Side-chain swaps in a minibinder against a SnoaL-like protein

The target, a SnoaL-like protein from Aliidiomarina (possibly one domain of it): MSMSSQDDVIQSLKNFYAKMEEANVDELNRVYADNVAFSDPVHRVDGLPALKTYLVNSIKNVSYCHFDFTHQLLNSEGGYLTWQMRFAHPKIQRGEEVVVPGVTQLKFTADGARILEHTDYYDMGAMVYEHVPVMGWLTNQVKSRMKN

The starting design, a 73-residue minibinder: DMVPLMFLAVTANQQIQRFMNDPNFTPNEIQDVEETIDLLKELRDEDPDLTDEQRQLIEILIAILEAILEAQQ

Predicted complex (target, then binder):
Amino acid sequence: MSMSSQDDVIQSLKNFYAKMEEANVDELNRVYADNVAFSDPVHRVDGLPALKTYLVNSIKNVSYCHFDFTHQLLNSEGGYLTWQMRFAHPKIQRGEEVVVPGVTQLKFTADGARILEHTDYYDMGAMVYEHVPVMGWLTNQVKSRMKN
Amino acid sequence: DMVPLMFLAVTANQQIQRFMNDPNFTPNEIQDVEETIDLLKELRDEDPDLTDEQRQLIEILIAILEAILEAQQ
């Protein structure tokens, strides 16, 4: 019974993120707990009402935003989903598609009926770690201009 | 409406990684970087809800992208 509930939650999650620009945010009432903790590399959002606002705003005027889920490793407590996020925005890259690989870490509520915690990891900080010597040079060039 | 920070940050990161792989940009790629900088500046100047950390990220991305454009000259 509870494992079937978790499967339904995961399927509803995947259905929402598959085509975010077409999705109804009220479907998230069946996916997330009211007190969900949601974060990604640039934002932290507490509570389902705030999460709905964040997600609606994140896709405003986007041509599309689609998550293609590739693998999962889940148990009764939660786990991980891997994905490719594909989006296009008329003002970005001349409207061409941008592809961002990532991972979502989830925690279920104790009854397995909802997601209590959702954390997205995607590469936007790795440019600093993996390329520090070149990035340090680039950053120093512009910091000297900004400080005047 | 402003482009959300999430999309600008991932786009800027990919432009920076593109530079690291091959520092020579096409005219279209130069235009793409210029537009990303303009959108980041719009967000910086017009979004009242930015946290200090978000503001710092925006400034770093602008600085790096402007250095990339300078390298194209």
């Amino acid at each position: 019974m509870s494992m079937s509930s978790q499967d339904d939650v995961i399927q509803s999650l995947k259905n929402f993120y598959a085509k975010m620009e077409e999705a109804n945010v009220d479907e998230l009432n069946r996916v997330y707990a009211d007190n969900v903790a949601f974060s990604d590399p640039v934002h932290r959002v507490d509570g389902l009402p705030a999460l709905k606002t964040y997600l609606v705003n994140s896709i405003k005027n986007v041509s599309y935003c689609h998550f293609d889920f590739t693998h999962q490793l889940l148990n009764s407590e939660g786990g991980y989903l891997t994905w490719q996020m594909r989006f296009a925005h008329p003002k970005i890259q001349r409207g061409e598609e941008v592809v961002v690989p990532g991972v979502t870490q989830l925690k279920f509520t104790a009854d397995g009926a909802r997601i209590l915690e959702h954390t997205d990891y995607y590469d936007m900080g790795a440019m600093v770690y993996e390329h520090v010597p070149v990035m340090g040079w680039l950053t120093n060039q512009v910091k000297s201009r900004m400080k005047n | 409406d402003m482009v959300p920070l999430m999309f600008l940050a991932v786009t800027a990161n990919q432009q920076i990684q593109r530079f690291m792989n091959d520092p020579n940009f096409t005219p279209n790629e130069i235009q793409d970087v210029e537009e990303t900088i303009d959108l980041l500046k719009e967000l910086r100047d017009e979004d009242p809800d930015l946290t200090d950390e978000q503001r710092q990220l925006i400034e770093i991305l602008i600085a790096i992208l402007e250095a990339i454009l300078e390298a194209q000259q």

The binder's first helix lies against target Phe87, Val100, Tyr122 and Met124. Its second helix meets the target loop from Lys91 to Arg94, and its third reaches target Val42, Met135 and Val142. All structures and binding calls here come from prediction, and none from measurement. Each trial is compared with the working design, the best so far.

Trial 1. Problem: Binder Thr11, in the first helix, rests on target Ile92 and Gln93, and binder Ala67, in the third, on target Val142. Do T11M and A67V leave predicted affinity intact? Solution: No, predicted affinity drops, and the starting design stays. Met11 adds target Val98, but Val67 only grazes Val142, and binder Gln15, Asn28 and Asp32 lose contacts with target Gln93 and Arg94. A disturbed fit along that loop may be the cost, though neither swap can be singled out.

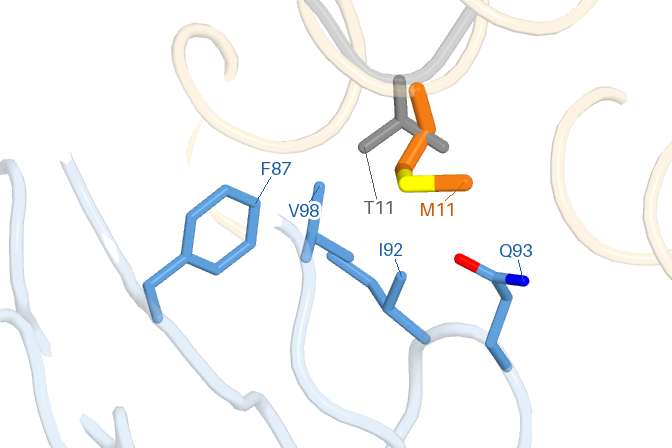
T11M beside target Phe87, Ile92, Gln93 and Val98, with the old side chain gray, the new one orange and target residues blue. Here and below, any dashes link polar atoms that lie close in one sampled model; only those that persist from model to model count as bonds in the text.

Trial 2. Problem: Binder Asn13, in the first helix, hydrogen-bonds to the backbone of target Asp123 and lies against target Met124. Will N13V let the binder engage the target more strongly? Solution: No, less strongly in the model, so the swap is dropped. Valine keeps Met124 and gains target Val128, but its side chain cannot hydrogen-bond. The extra nonpolar contact apparently does not repay the loss of the amide.

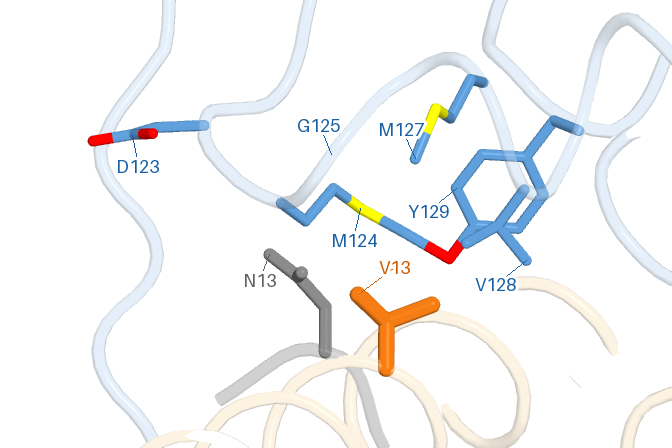
N13V with target Asp123, Met124 and Val128.

Trial 3. Problem: Neither binder Gln17, in the first helix, nor Ala71, in the third, touches the target steadily. Can Q17R and A71V be regarded as beneficial for engagement? Solution: Yes, they are predicted to be beneficial, and both enter the working design. Arg17 forms a salt bridge with target Asp123, and Val71 settles against target Trp137. Charge pairing and nonpolar burial are both plausible gains, and the trial does not separate them.

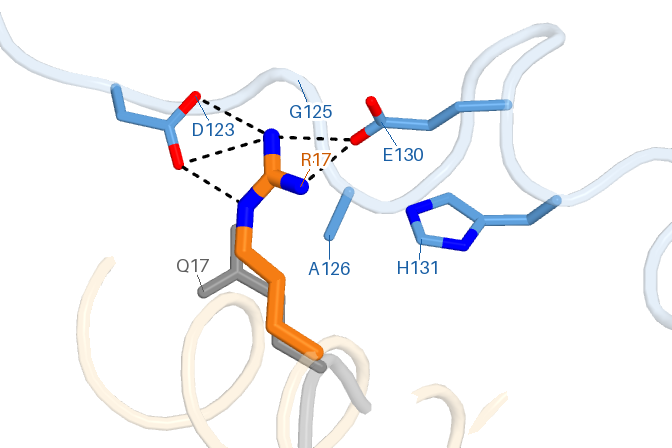
Q17R with target Asp123, Ala126 and Glu130.

Trial 4. Problem: Binder Val10, in the first helix, sits against target Phe87, Val100 and Tyr122. Does V10F leave predicted affinity intact? Solution: No, predicted affinity drops sharply, and Val10 stays. The ring also reaches target Met85 and Met124, but binder Val3, Met6 and Phe7 lose target His89, Met85 and Cys65, respectively. Phenylalanine probably overfills a space that suits valine and displaces its neighbors.

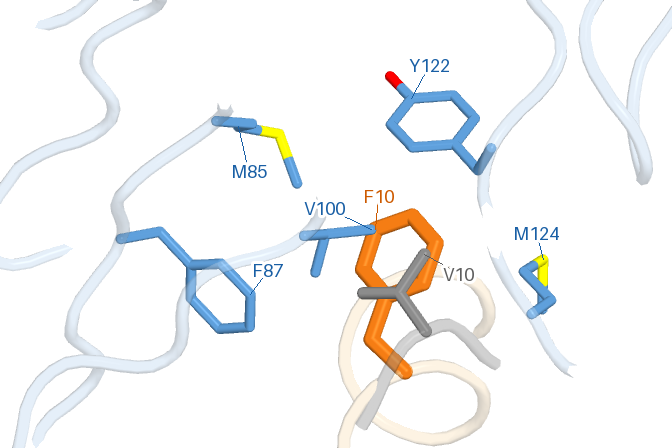
V10F with target Met85, Phe87, Val100, Tyr122 and Met124.

Trial 5. Problem: Binder Met6, early in the first helix, contacts target Met85 and Tyr122. Will M6K let the binder engage the target more strongly? Solution: No, less strongly by prediction, and Met6 is retained. Lysine gives up both contacts and hydrogen-bonds to target Ser58. Bringing a charge into largely nonpolar surroundings likely costs more than this bond and the new contacts elsewhere return.

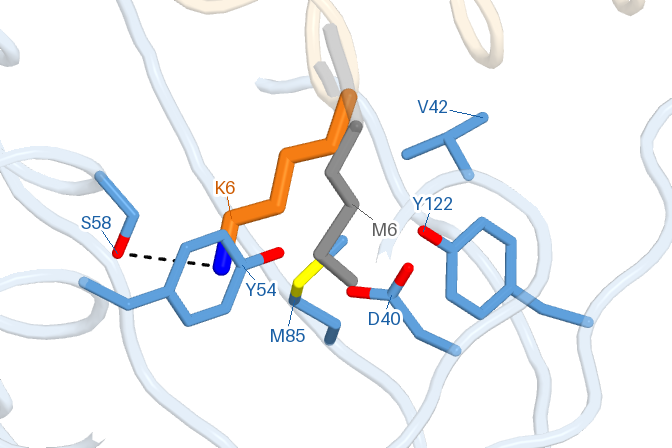
M6K with target Ser58, Met85 and Tyr122.

Trial 6. Problem: Binder Asn13 now hydrogen-bonds to target Asp123 and the backbone of Asp123, Gly125 and Ala126, while touching Met124. Binder Glu35, in the second helix, only brushes target Lys91. Can N13L and E35F be regarded as beneficial? Solution: No, they are predicted to be highly detrimental, and both are discarded. The model finds no reliable placement for the binder, so there are no new contacts to read. Losing the amide is a likely cause, given trial 2, but Phe35 may contribute.

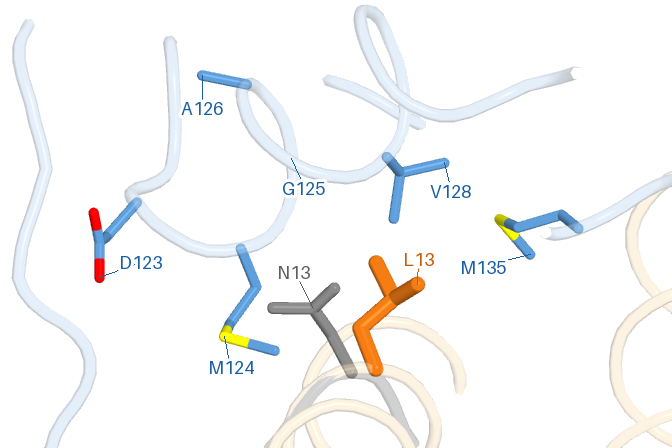
N13L with target Asp123, Met124, Gly125 and Ala126.

Trial 7. Problem: Binder Leu5, at the start of the first helix, grazes target Val42 and His43, and binder Asn28, in the second, leans on target Arg94. Do L5A and N28L leave predicted affinity intact? Solution: No, predicted affinity falls steeply, and neither is kept. Ala5 still grazes Val42, and Leu28 still meets Arg94. These small contact changes do not explain so large a loss.

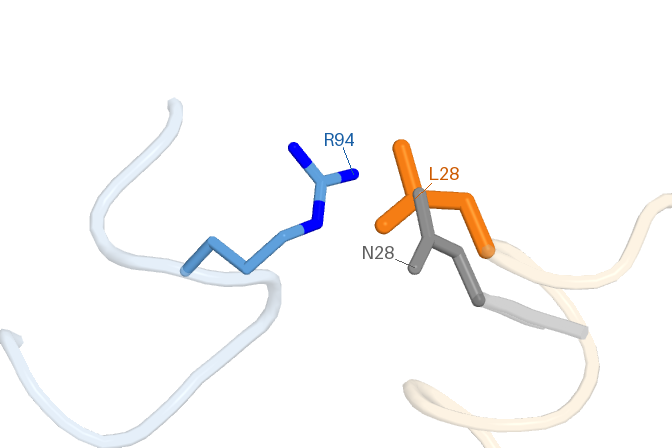
N28L with target Arg94.

Trial 8. Problem: Binder Thr11 rests on target Ile92 and Gln93, and binder Val71 on target Trp137. Will T11V and V71A let the binder engage the target more strongly? Solution: No, computed engagement is weaker, and the working design stands. Val11 adds target Val98, Ala71 meets target Met146 in place of Trp137, and binder Val10 loses target Phe87. As in trial 1, reaching Val98 brings no net gain, though the second swap again prevents a verdict on position 11.

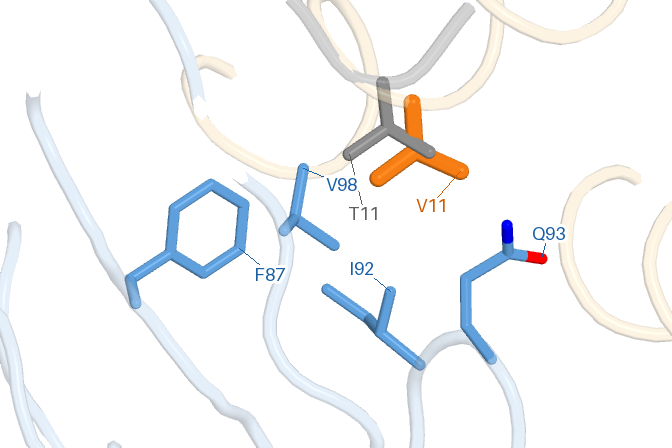
T11V with target Phe87, Ile92, Gln93 and Val98.

Trial 9. Problem: Binder Ala67 now lies against target Trp137. Can A67M be regarded as beneficial? Solution: No, it is detrimental in the model, so Ala67 remains. Methionine contacts target Met135 instead, and binder Phe19 and Leu61 pick up target Gln141 and Met127. Since valine here was also part of a setback, a small side chain may let the third helix seat better.

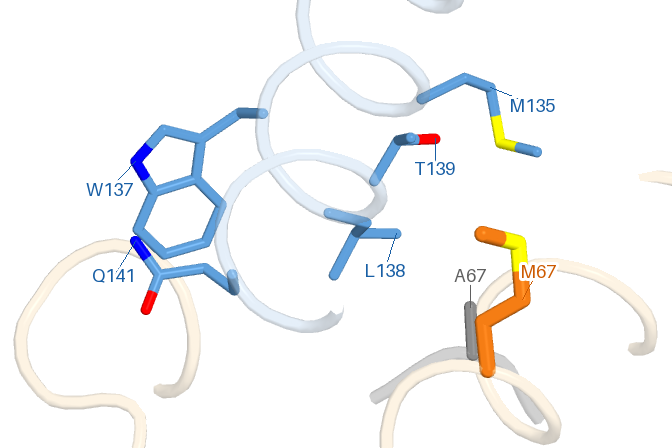
A67M with target Met135, Trp137 and Leu138.

Trial 10. Problem: Binder Met20, late in the first helix, contacts target Val134. Does M20Q leave predicted affinity intact? Solution: No, predicted affinity actually increases, and Gln20 joins the working design. Glutamine trades Val134 for a hydrogen bond to the backbone of target Ala126, and binder Phe7 regains target Val62. The backbone of this loop appears to reward a polar partner.

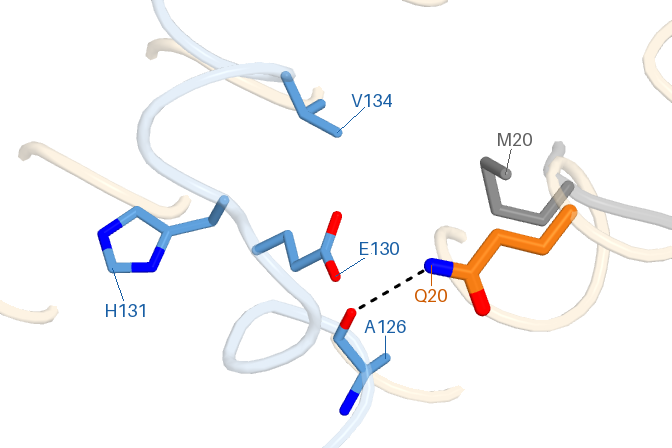
M20Q with target Ala126 and Val134.

Trial 11. Problem: Binder Gln20 hydrogen-bonds to the backbone of target Ala126. Binder Asp32, in the second helix, touches target Gln93 and forms a salt bridge with Arg94. Will Q20F and D32Q let the binder engage the target more strongly? Solution: No, far less strongly by prediction, and both are rejected. Phe20 finds no lasting contact, Gln32 keeps only Gln93, and binder Asn28 also loses Arg94. The vanished hydrogen bond and salt bridge could each account for part of the decline.

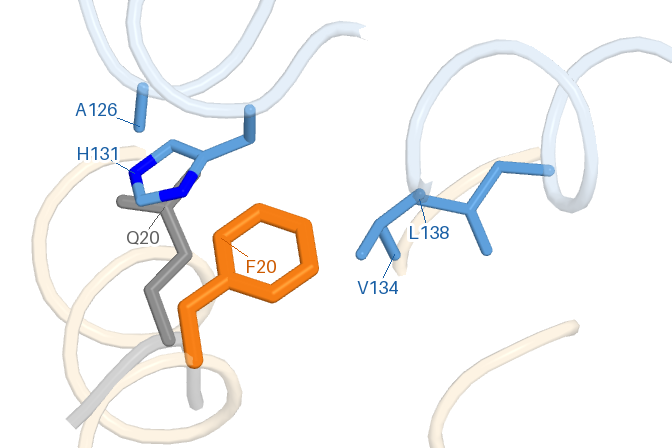
Q20F with target Ala126, His131, Val134 and Leu138.

Trial 12. Problem: Binder Val10 sits against target Phe87, Val100 and Tyr122, and binder Leu57, in the third helix, against target Val42 and Met127. Can V10F and L57W be regarded as beneficial? Solution: No, they are computed to be very detrimental, and neither is carried forward. Phe10 again adds target Met85 and Met124, and Trp57 adds target Pro41, but binder Asn13 loses its bond to the side chain of target Asp123. V10F alone was costly, so crowding there may suffice, leaving the effect of Trp57 unknown.

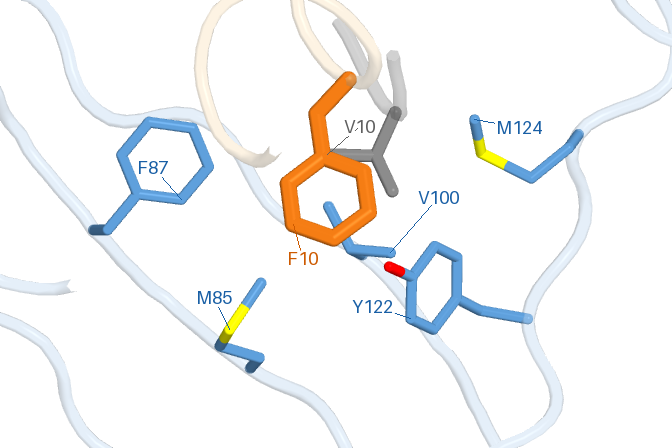
V10F with target Met85, Phe87, Val100, Tyr122 and Met124.

Trial 13. Problem: Binder Pro4, in the opening loop, touches target Ser58 and Asn61, and binder Ile60, in the third helix, skims target Met127. Do P4S and I60T leave predicted affinity intact? Solution: No, predicted affinity actually rises, and both swaps are adopted. Ser4 keeps only Ser58, and Thr60 still skims Met127. The contacts offer no explanation, and either swap could be responsible.

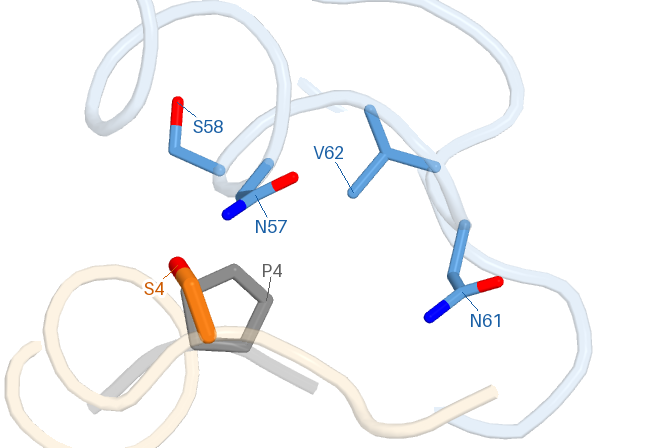
P4S with target Ser58 and Asn61.

Trial 14. Problem: Binder Ile16, in the first helix, contacts target Ala126, and binder Leu39, in the second, target Lys91. Will I16L and L39F let the binder engage the target more strongly? Solution: No, less strongly in the model, so both are set aside. Leu16 adds target Met127 and Val134, and Phe39 adds target His89 and Ile92. These gains do not explain the decline, and they show that touching more of the target need not improve a prediction.

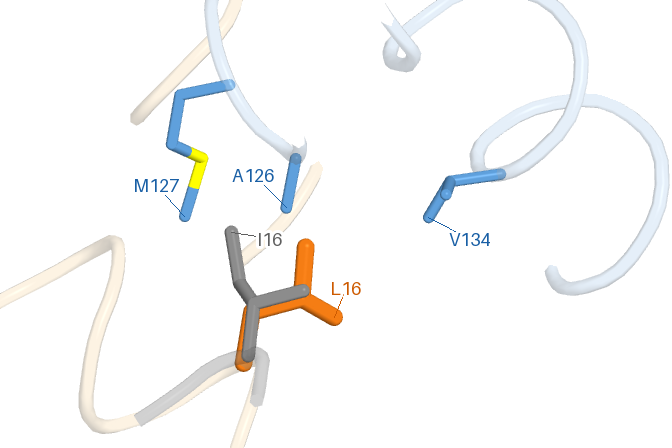
I16L with target Ala126, Met127 and Val134.

Trial 15. Problem: Binder Phe7, in the first helix, contacts target Val62, Cys65, Met85 and Phe87, while binder Thr36, in the second, has no steady partner. Can F7L and T36I be regarded as beneficial? Solution: Yes, they are predicted to be beneficial, and the working design takes both. Leu7 keeps only Phe87, Ile36 reaches target Ile92, and binder Asp1 gains a salt bridge with target Lys60. The new nonpolar contact or an easier fit for the smaller leucine may be the reason, but neither swap is tested alone.

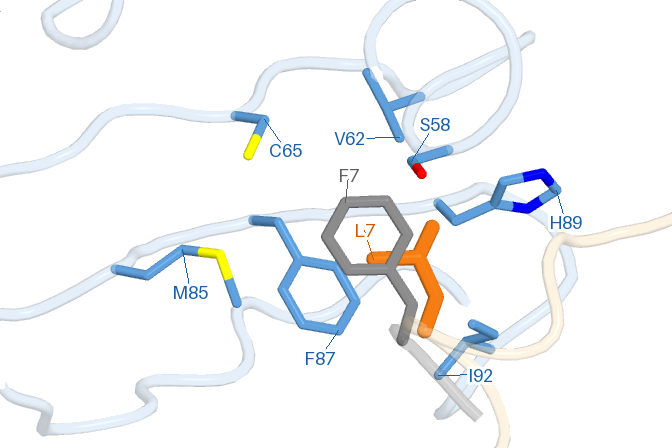
F7L with target Val62, Cys65, Met85 and Phe87.

Trial 16. Problem: Binder Asn13 hydrogen-bonds along the target loop from Asp123 to Ala126, and binder Leu57 lies against target Val42 and Met127. Do N13I and L57S leave predicted affinity intact? Solution: No, predicted affinity drops greatly, and the working design is unchanged. Ile13 keeps only target Met124, Ser57 merely brushes target Tyr129, and binder Asp1 loses target Lys60. Removing a polar anchor and a nonpolar support together probably loosens the whole fit.

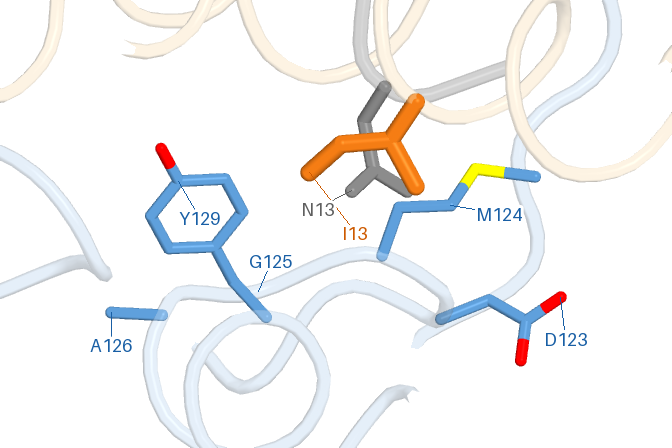
N13I with target Asp123, Met124, Gly125 and Ala126.

Trial 17. Problem: Binder Leu5 now rests on target Val42 and His43, and binder Gln14, in the first helix, hydrogen-bonds to the backbone of target Val99. Will L5N and Q14V let the binder engage the target more strongly? Solution: No, predicted engagement is far weaker, and both are dropped. No dependable binding arrangement emerges. Valine cannot replace the glutamine's bond to the target strand, and asparagine is a poor substitute for leucine's nonpolar bulk, so either may be at fault.

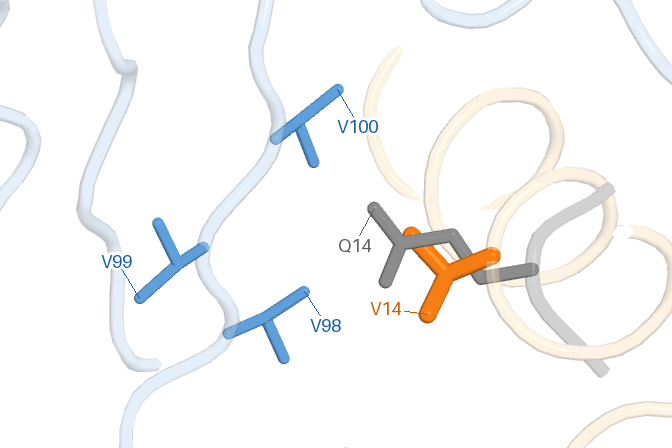
Q14V with target Val98, Val99 and Val100.

Trial 18. Problem: Binder Asn13 holds its hydrogen bonds to target Asp123, Gly125 and Ala126, and binder Thr60 now lies against target Met127. Can N13T and T60W be regarded as beneficial? Solution: No, they are strongly detrimental by prediction, and neither is kept. Thr13 touches target Asp123, Met124 and Ala126 without hydrogen-bonding, suggesting that a short hydroxyl side chain cannot replace the amide. Trp60 only grazes target Met127 and Tyr129, and its bulk may be why binder Leu61 and Ile64 lose Met127.

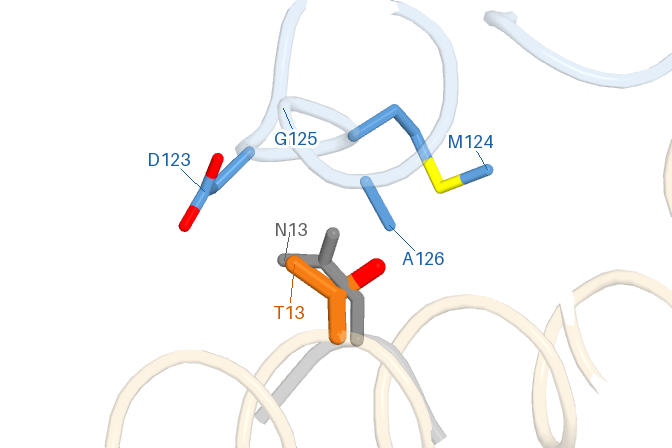
N13T with target Asp123, Met124, Gly125 and Ala126.

The best design overall comes from trial 15 and carries P4S, F7L, Q17R, M20Q, T36I, I60T and A71V. It is predicted to bind far better than the starting design, and its interface is modelled with confidence.

The final sequence: DMVSLMLLAVTANQQIRRFQNDPNFTPNEIQDVEEIIDLLKELRDEDPDLTDEQRQLIETLIAILEAILEVQQ

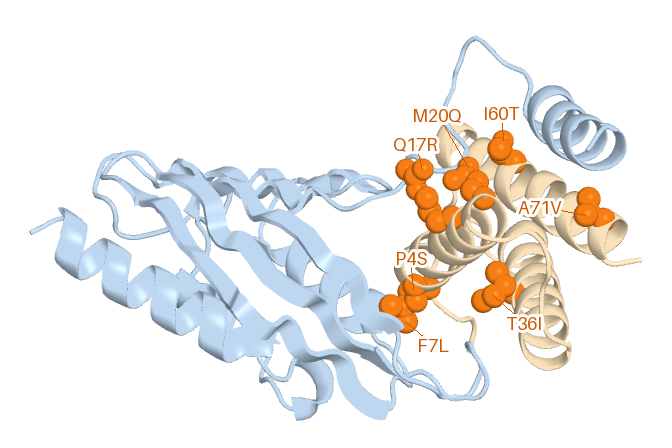
The final complex, with the target pale blue, the binder pale orange and the side chains that differ from the start shown as orange spheres.

The predictions favor a binder whose first helix offers polar partners to the target loop from Asp123 to Ala126. Binder Asn13 is central, since every trial replacing it fares worse, although only valine is tested alone. Binder Gln20 bonds to the same loop and improves the prediction by itself, while Arg17, which arrives in a paired swap, supplies a positive charge for target Asp123. Evidence from paired swaps also supports keeping binder Gln14 for the backbone of target Val99 and an acidic residue at binder position 32 for target Arg94.

For nonpolar contacts, the predictions favor moderate size: binder Val10 against target Phe87, Val100 and Tyr122, and a small Ala67 in the third helix. The best design also places binder Leu5 on target Val42 and His43, Leu7 on Phe87, Ile36 on Ile92, and Leu57, Thr60, Leu61 and Ile64 around Met127, though their separate contributions are untested. The predictions argue against phenylalanine at binder position 10, lysine at 6, methionine at 67, and giving up hydrogen bonds to the target backbone for extra nonpolar contact.